The site on this target, a DUF2442 domain-containing protein from Cyanobacteriota, mixes two kinds of chemistry. Nonpolar methionine, proline and phenylalanine side chains lie among aspartates and glutamates, so a binder faces the problem of covering greasy surface without stranding nearby charges away from water.

Target sequence: MKPERIVSAKAIDDNTLIVKFANLAIKKYNISKLLENPMFAMLSNPGFFRNFKIEPGGYALVWNEDIDISEYELWQNGVSCTDEEIEEYIESIHHSFGGEHDRARII

Starting antibody Fv: VH: EVQLLESGPELVRLGASVKVSCKASGYTSIYDASYWVKQSHGKSLEWIGYIATYIDKISYNQKFKGKATLTVDKSSSTAFMHLNSLTSEDSAVYYCARIIQPEFNHSFQAYWGQGTSVTVSS VL: DIVMTQAAPSVPVTPGESVSISCRSSKSLVGFSGRNSLYWFLQRPGQSPQLLIYRVSTRASGVPDRFSGSGSGTAFTLRISKVEAEDVGVYYCMQSGEIPYTFGGGTKLDVK

Folding the sequences together gives this model.
Amino acid sequence: MKPERIVSAKAIDDNTLIVKFANLAIKKYNISKLLENPMFAMLSNPGFFRNFKIEPGGYALVWNEDIDISEYELWQNGVSCTDEEIEEYIESIHHSFGGEHDRARII
Amino acid sequence: EVQLLESGPELVRLGASVKVSCKASGYTSIYDASYWVKQSHGKSLEWIGYIATYIDKISYNQKFKGKATLTVDKSSSTAFMHLNSLTSEDSAVYYCARIIQPEFNHSFQAYWGQGTSVTVSS
Amino acid sequence: DIVMTQAAPSVPVTPGESVSISCRSSKSLVGFSGRNSLYWFLQRPGQSPQLLIYRVSTRASGVPDRFSGSGSGTAFTLRISKVEAEDVGVYYCMQSGEIPYTFGGGTKLDVK
Repeated sequence: MKPERIVSAKAIDDNTLIVKFANLAIKKYNISKLLENPMFAMLSNPGFFRNFKIEPGGYALVWNEDIDISEYELWQNGVSCTDEEIEEYIESIHHSFGGEHDRARII
Repeated sequence: EVQLLESGPELVRLGASVKVSCKASGYTSIYDASYWVKQSHGKSLEWIGYIATYIDKISYNQKFKGKATLTVDKSSSTAFMHLNSLTSEDSAVYYCARIIQPEFNHSFQAYWGQGTSVTVSS
Repeated sequence: DIVMTQAAPSVPVTPGESVSISCRSSKSLVGFSGRNSLYWFLQRPGQSPQLLIYRVSTRASGVPDRFSGSGSGTAFTLRISKVEAEDVGVYYCMQSGEIPYTFGGGTKLDVK
């Protein structure tokens, strides 16, 4: 099965990502199980965890040359978001493009 | 220079216990995991378990639950493995290994101790 | 448990030749971010294992570029180009995608 490409992503807390895919699906992904693999130990640092890029083409979230999470992993093991989580994520994207926004308007 | 020094060889009797130590020096990262691996003579490597100190988690291979107990003393950078109720099948070389994850852009590092030979005699 | 299989227990090689060592997993490693779940170790005679390759294809620090790793899913290969006498030893693959972490049975590089 072909994985869906990553379009956007955000850390919503110290160990959870919310990810939007090219098919418009939005999933959240908790890294706690991934942290049991020492290759991912640095992600236990919240500042490092929040500081990632989307690989060109949407194939992975990348933190450094050794640490990435594939679109396949995010798709296969991501879970559905609540309506509140989806609205909060959408507002956060709108805030980034729309300039000044009150943080309370993000759901 | 990073070094892992294991305790010396052990000759022990059936049914006894042994505690193997693994002292690390030459690094200060808090992002490490202590691994233990068994190698029976002429055989492959078997993963016993690890302690991921950065999340305070201990994980065991089910095969070694009840046989091995892993602990760490963070203040001395020393990992320990206790093997109980020894049988001839426990005769092996036991390695410790450390996965060291430096902060910021440093490469993934893995280091191994020299091995501790445990010989169980009747 | 994921079984790691190295079908060849020994591979004969003449210095200067290239060789490939195979490793197969009983379960696809793709779902574990496959780039991070497959390792290669070398154990030279009388020595501790040393890390050669992690994330399927990334060489560990200090490892010569004549060592390369490839593969995906359930099939992985370590290639050694222009084998040298110092490359003698047993090569192990290991997966760390799922507990318990498991090693292959090893492949001895028999340098003639």

Residues are numbered sequentially along each chain, not by an antibody convention. All structures here are predictions, and the effects on binding are computed from them rather than measured. Each step modifies the best design so far, called the parent, and is compared with it.

Q: VH Y31, in CDR-H1, rests against target A41 and M42 and hydrogen-bonds to target N45. What does VH Y31→G do?

A: Predicted affinity decreases, and the parent stays. The variant has no reliable modelled pose, so its contacts are unknown. Glycine has no side chain, which presumably costs both the nonpolar cover and the hydrogen bond.

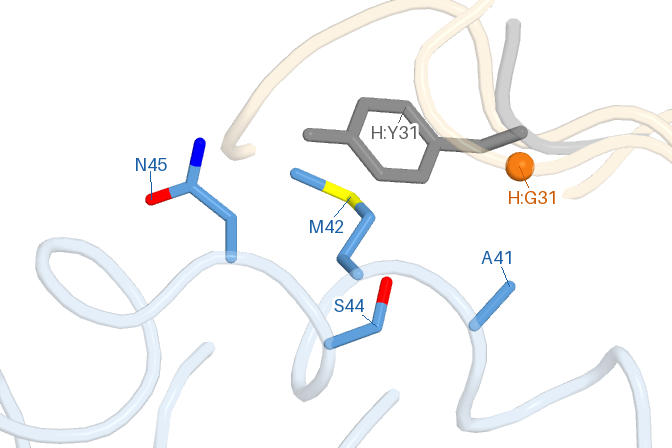
VH Y31→G is shown with the old side chain in gray, the new residue in orange, and target A41, M42, S44 and N45 in blue. Each close-up shows one of several predicted models, with close polar atoms joined by dashes; the description keeps to bonds found in a majority of the models.

Q: VL Y54, a framework residue, lies against target M39 and D66 and hydrogen-bonds to D66. What follows from VL Y54→F?

A: The substitution decreases predicted affinity and is dropped. The complex cannot be modelled with confidence, but phenylalanine lacks only the hydroxyl, so the bond to the target's aspartate is the likely loss.

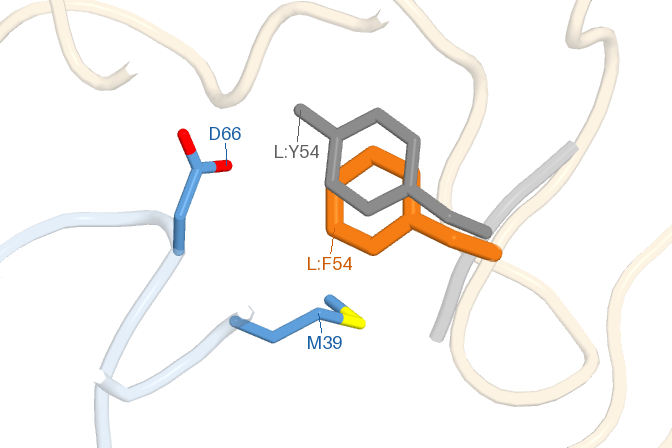
VL Y54→F is shown beside target M39 and D66.

Q: VH I99, in CDR-H3, makes no consistent contact with the target. How does VH I99→V fare?

A: Predicted affinity is about the same, and isoleucine stays. The valine touches target P38, and VH F104 gains a contact with target M42. These added contacts bring no clear benefit, a reminder that a longer list of contacts need not mean a better design.

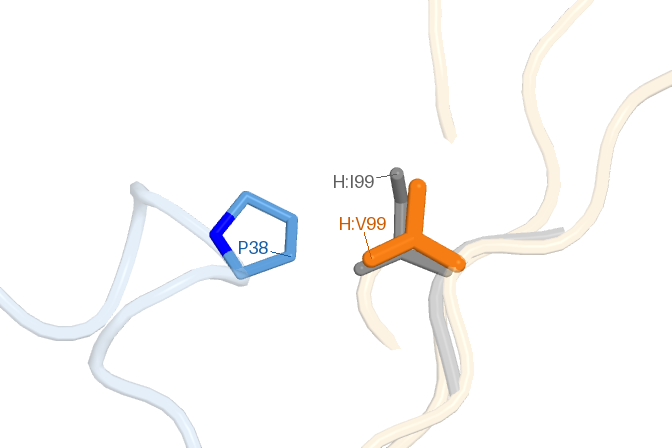
VH I99→V is shown with target P38.

Q: VL Y54 offers target M39 and D66 an aromatic ring tipped with a hydroxyl. What happens with VL Y54→S?

A: Predicted affinity decreases, so tyrosine is retained. No dependable pose emerges. Serine has a hydroxyl but is probably too short to put it in the same place. Together with the phenylalanine result, this suggests that the position needs both the polar group and the reach of the ring.

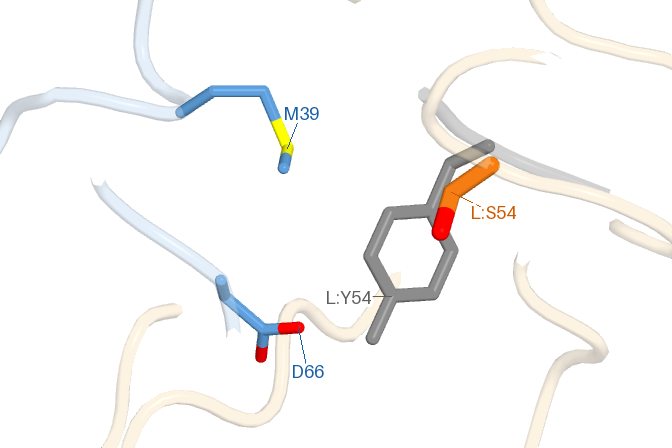
VL Y54→S is laid onto the parent's pose beside target M39 and D66.

Q: On the other chain, VH Y54 in CDR-H2 hydrogen-bonds to the backbone of target L35 and sits against target L35, P38 and A41. What is the effect of VH Y54→L?

A: There is a large decrease in predicted affinity, and the parent stands. The variant's placement is uncertain. Leucine is nonpolar, but it offers neither a flat ring nor a donor for the target's backbone, and either loss could matter.

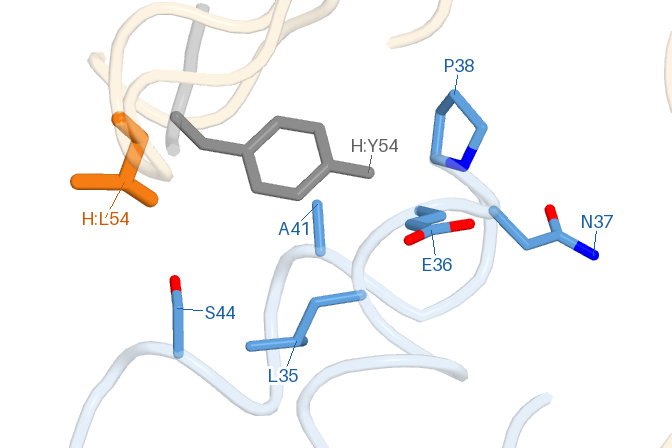
VH Y54→L is shown with target L35, E36, N37, P38, A41 and S44.

Q: At that same tyrosine, next to target L35, P38 and A41, what does VH Y54→W do?

A: It decreases predicted affinity, though less than leucine does, and is discarded. Again the pose is unreliable. An aromatic ring may preserve part of the fit, while tryptophan's greater bulk and differently placed donor may keep it from matching tyrosine.

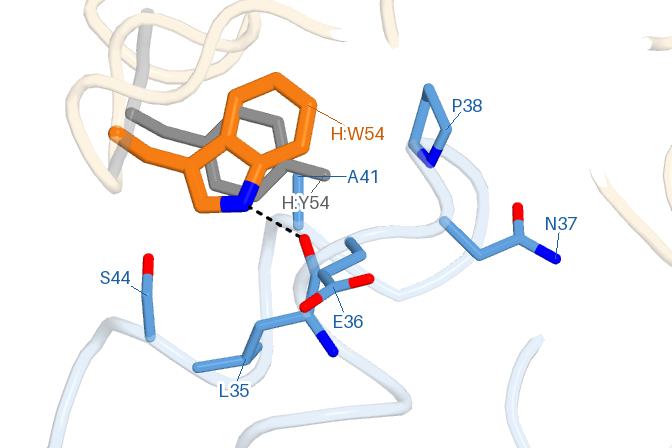
VH Y54→W is shown among target L35, E36, N37, P38, A41 and S44.

Q: VH K57, in CDR-H2, lies along target E36 and forms a salt bridge with it. What comes of VH K57→E?

A: Predicted affinity decreases sharply, and lysine stays. Although no trustworthy complex is available to inspect, charge is the likely reason: an attractive pair gives way to two carboxylates that would repel each other.

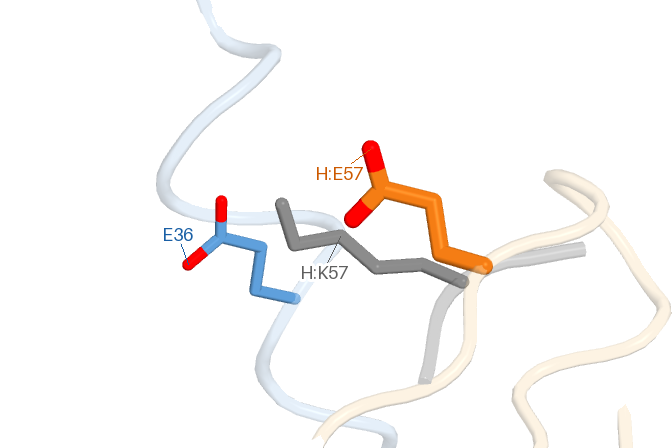
VH K57→E is shown beside target E36.

Q: VL F32, in CDR-L1, only grazes target E73. How does VL F32→N compare with the parent?

A: Predicted affinity hardly moves, and the substitution is not kept. Asparagine brushes target L34 and E73, while VH Y54 loses its contact with target P38. In this parent, VL position 32 seems too loosely engaged for the change of side chain to matter much.

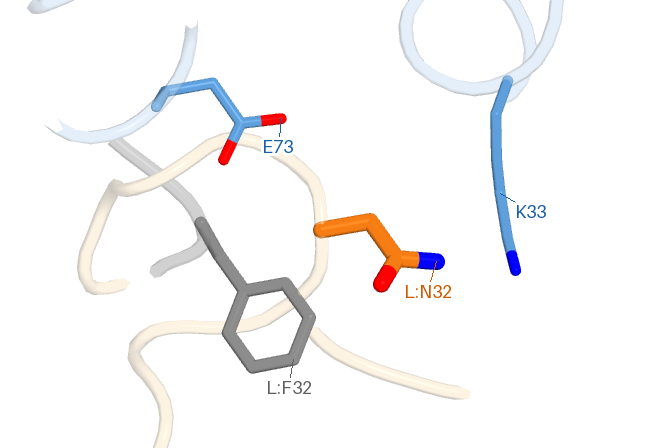
VL F32→N is shown near target K33 and E73.

Q: VH Y54 bonds to the backbone of target L35, VH K57 pairs with target E36, VH Q101 in CDR-H3 touches target M42, and VL G31 in CDR-L1 skims target E73. What results from VH Y54→S / VH K57→N / VH Q101→L / VL G31→Y?

A: Predicted affinity decreases greatly, and none of the four is carried forward. There is no credible pose. Removing the tyrosine ring and the lysine charge is a plausible cause, given the earlier steps, but the individual effects cannot be separated.

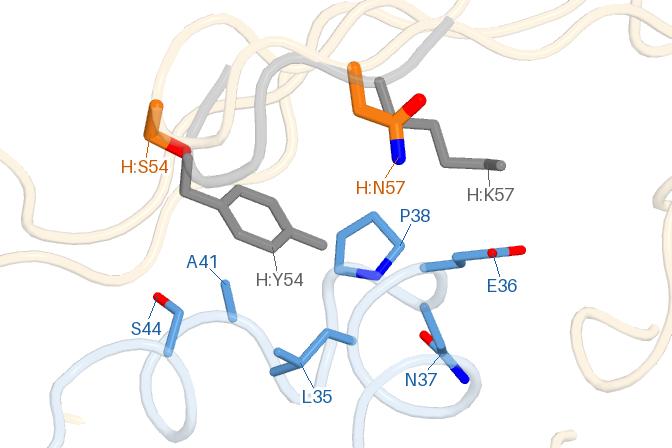
VH Y54→S / VH K57→N is laid onto the parent's pose with target L35, E36, N37, P38, A41 and S44.

Q: VH A52, in CDR-H2, has no lasting contact with the target. What does VH A52→L bring?

A: Predicted affinity increases, and this variant becomes the parent. Leucine reaches target E36 and P38. Elsewhere, VH H106 meets target N64, while VH Y54 loses touch with target P38 and VL R55 loses its hydrogen bond to the backbone of target E65. The longer side chain probably fills space that alanine leaves open, covering the proline ring and the carbon stem of the glutamate.

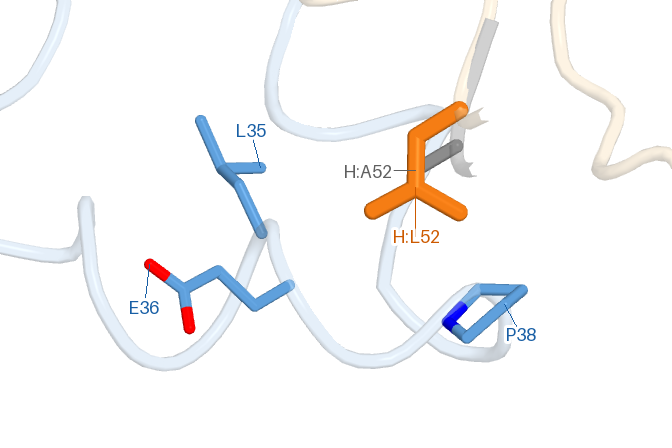
VH A52→L is shown with target L35, E36 and P38.

Q: In this parent, VL Y54 still contacts target M39 and hydrogen-bonds to target D66. What happens with VL Y54→H?

A: A decrease in predicted affinity leaves tyrosine in place. Histidine makes only a faint contact with target D66. It is both aromatic and polar, yet shorter than tyrosine, which supports the idea that a donor must be held far enough out to meet the aspartate.

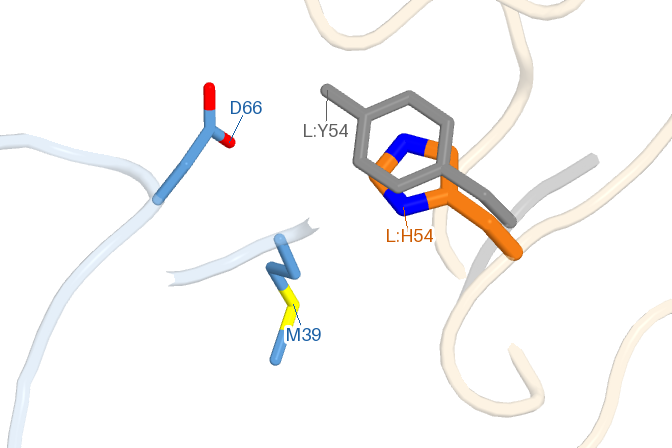
VL Y54→H is shown beside target M39 and D66.

Q: VH Y35 in CDR-H1 touches target P38, VH Y54 meets target L35 and A41, VH I55 in CDR-H2 leans on target L35, and VL F32 now rests on target E73. What is the effect of VH Y35→T / VH Y54→I / VH I55→M / VL F32→M?

A: The set causes a large decrease in predicted affinity and is dropped. Its binding geometry is unresolved. Isoleucine at VH 54 resembles the leucine tried there and could account for much of the loss, although the other substitutions may contribute.

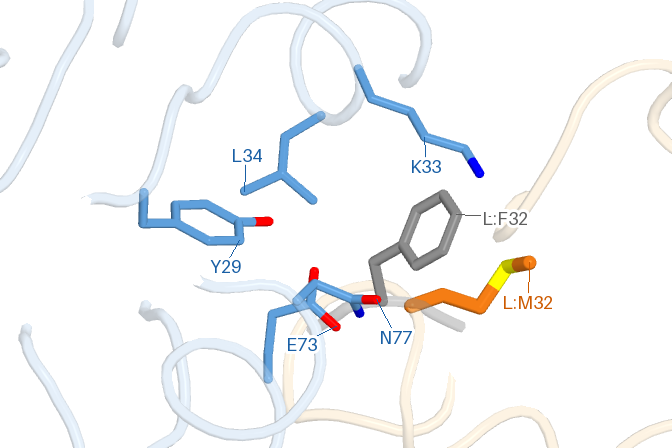
VL F32→M is shown with target Y29, K33, L34, E73 and N77.

Q: With the ring of VL F32 against target E73, what does VL F32→L do?

A: Predicted affinity holds roughly level, so the parent is unchanged. Leucine just brushes target K33. VH S107 gains a hydrogen bond to target E65, and VH H106 loses its contacts with target N64 and E65. As with asparagine, giving up the ring appears to cost little.

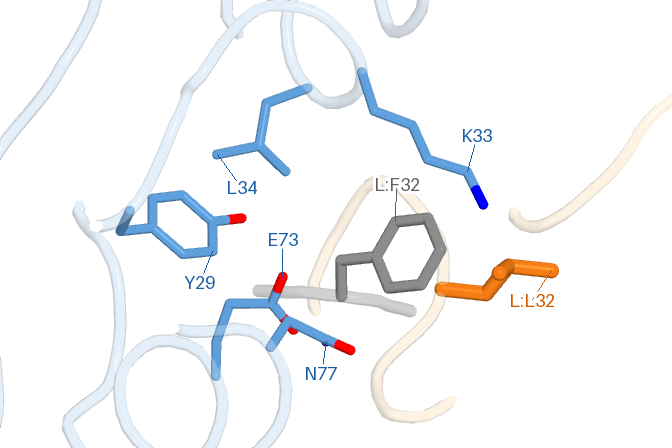
VL F32→L is shown near target Y29, K33, L34, E73 and N77.

Q: VL V30, in CDR-L1, does not consistently touch the target. How does VL V30→L fare?

A: There is no clear change in predicted affinity, and valine stays. Leucine finds no regular partner either. VL R55 regains its bond to the backbone of target E65, while VH H106 parts from target N64 and E65 and VL F32 from target E73. These shifts may offset one another, or simply matter little.

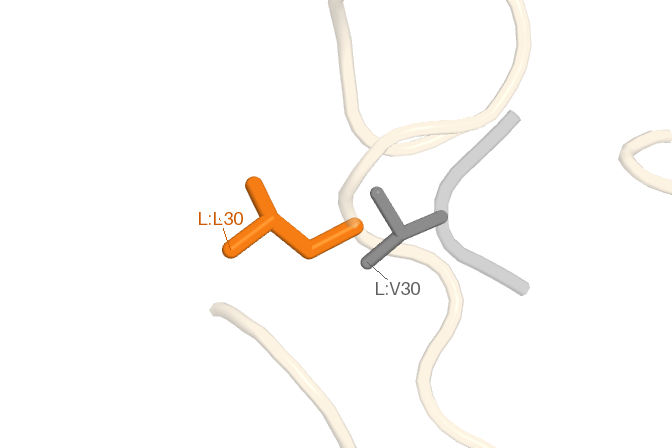
VL V30→L is shown with no target residue close enough to draw.

Q: VL S37, also in CDR-L1, makes a glancing contact with target N37. What follows from VL S37→L?

A: The substitution increases predicted affinity and enters the parent. Leucine itself only lightly touches target N37, M39 and F40. Around it, VL Y39 meets target M39, the backbone of VL S96 hydrogen-bonds to target N37, and target D68 gains a salt bridge with VL R55 while losing one with VL R35. VH H106 leaves target N64 and E65. The benefit may be partly indirect, with a nonpolar side chain helping VL settle against the target's methionine loop.

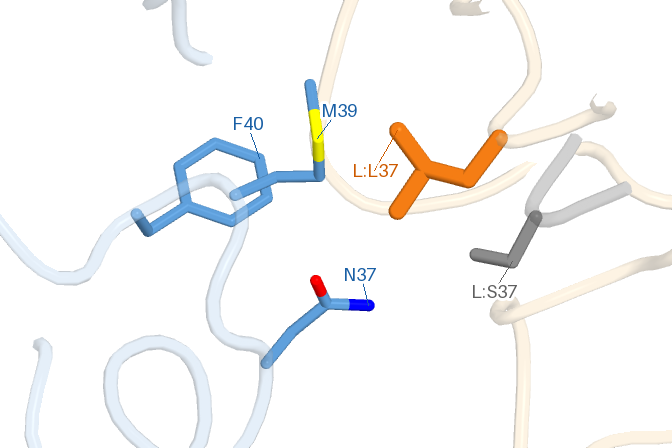
VL S37→L is shown with target N37, M39 and F40.

Q: VH Q101 touches target M42, and VH H106, also in CDR-H3, has no stable contact. VL F32 now lies against target L34, F40 and E73 and shares a backbone hydrogen bond with target S70, while the backbone of VL G34 bonds to target D68. What results from VH Q101→Y / VH H106→G / VL F32→L / VL G34→T?

A: Predicted affinity increases, and all four pass into the parent. VH Y101 hydrogen-bonds to the backbone of target M39 and fits against target M39, M42, D66 and I67. VL T34 keeps the backbone bond to target D68 and adds side-chain contact and hydrogen bonding to it. VL L32 preserves the phenylalanine's contacts and bonds further to target S70 through its backbone, while VH G106 merely grazes target N64. Target M39 gains firmer contact with VL L37 but loses VL Y54, and VL S96 gives up a hydrogen bond to target N37 while keeping its backbone bond.

The tyrosine and threonine are plausible contributors, since each combines nonpolar surface with a hydroxyl, which suits this mixed site. Neither is tested alone, however, so the credit belongs to the set.

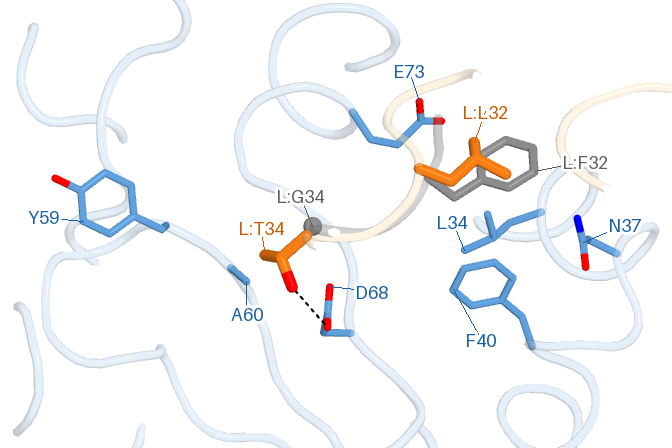
VL F32→L / VL G34→T is shown with target L34, N37, F40, Y59, A60, D68 and E73.

Q: VH Q109, in CDR-H3, has no persistent contact with the target. What does VH Q109→K do?

A: Predicted affinity is essentially unchanged, and glutamine remains. Lysine does not engage the target either, and VH Y101 loses its contact with target D66. Even at an acidic site, a positive charge seems to offer little without a partner in reach.

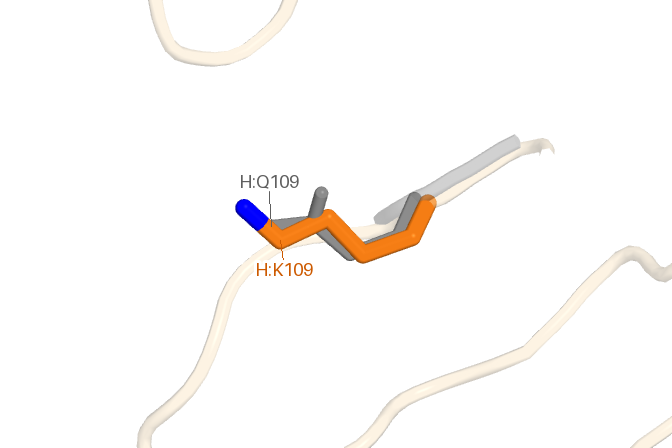
VH Q109→K is shown with no target residue near enough to draw.

The best design overall carries VH A52→L / VH Q101→Y / VH H106→G / VL F32→L / VL G34→T / VL S37→L. Its predicted affinity is far higher than that of the starting design, and its interface is modelled with confidence.

Final design: VH: EVQLLESGPELVRLGASVKVSCKASGYTSIYDASYWVKQSHGKSLEWIGYILTYIDKISYNQKFKGKATLTVDKSSSTAFMHLNSLTSEDSAVYYCARIIYPEFNGSFQAYWGQGTSVTVSS VL: DIVMTQAAPSVPVTPGESVSISCRSSKSLVGLSTRNLLYWFLQRPGQSPQLLIYRVSTRASGVPDRFSGSGSGTAFTLRISKVEAEDVGVYYCMQSGEIPYTFGGGTKLDVK

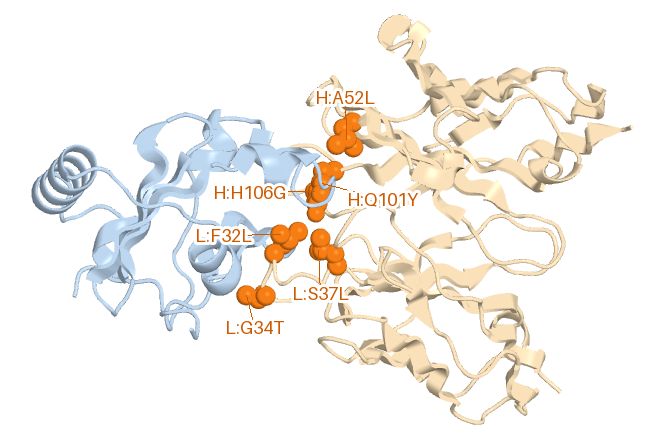
The whole final complex is shown with the target in pale blue, the binder in pale orange, and side chains that differ from the start as orange spheres.

The predictions favor a binder that surrounds target P38, M39 and M42 with aromatic and aliphatic side chains. Target P38 is covered by VH A33, Y35, Y50, L52 and I99, and target M39 chiefly by VH Y101 and F108 with VL L37 and Y39. The clearest single gains come from replacing small residues with leucine at VH 52 and VL 37.

Around this nonpolar patch, they favor well-placed polar partners: tyrosine at VH 31 for target N45, at VH 54 for the backbone of target L35, and at VL 54 for target D66, with lysine at VH 57 facing target E36. Target D68 is met by VL R55, S33 and T34, although the support for VL T34, like that for VH Y101, comes only from a combined step. VL 32 accepts leucine in place of phenylalanine and holds target S70 through its backbone.

The predictions argue against stripping the side chain from VH 31, exchanging either Y54 even for another aromatic residue, and placing an acid opposite target E36. They give little reward for bulk or charge added where the side chain does not reach the target.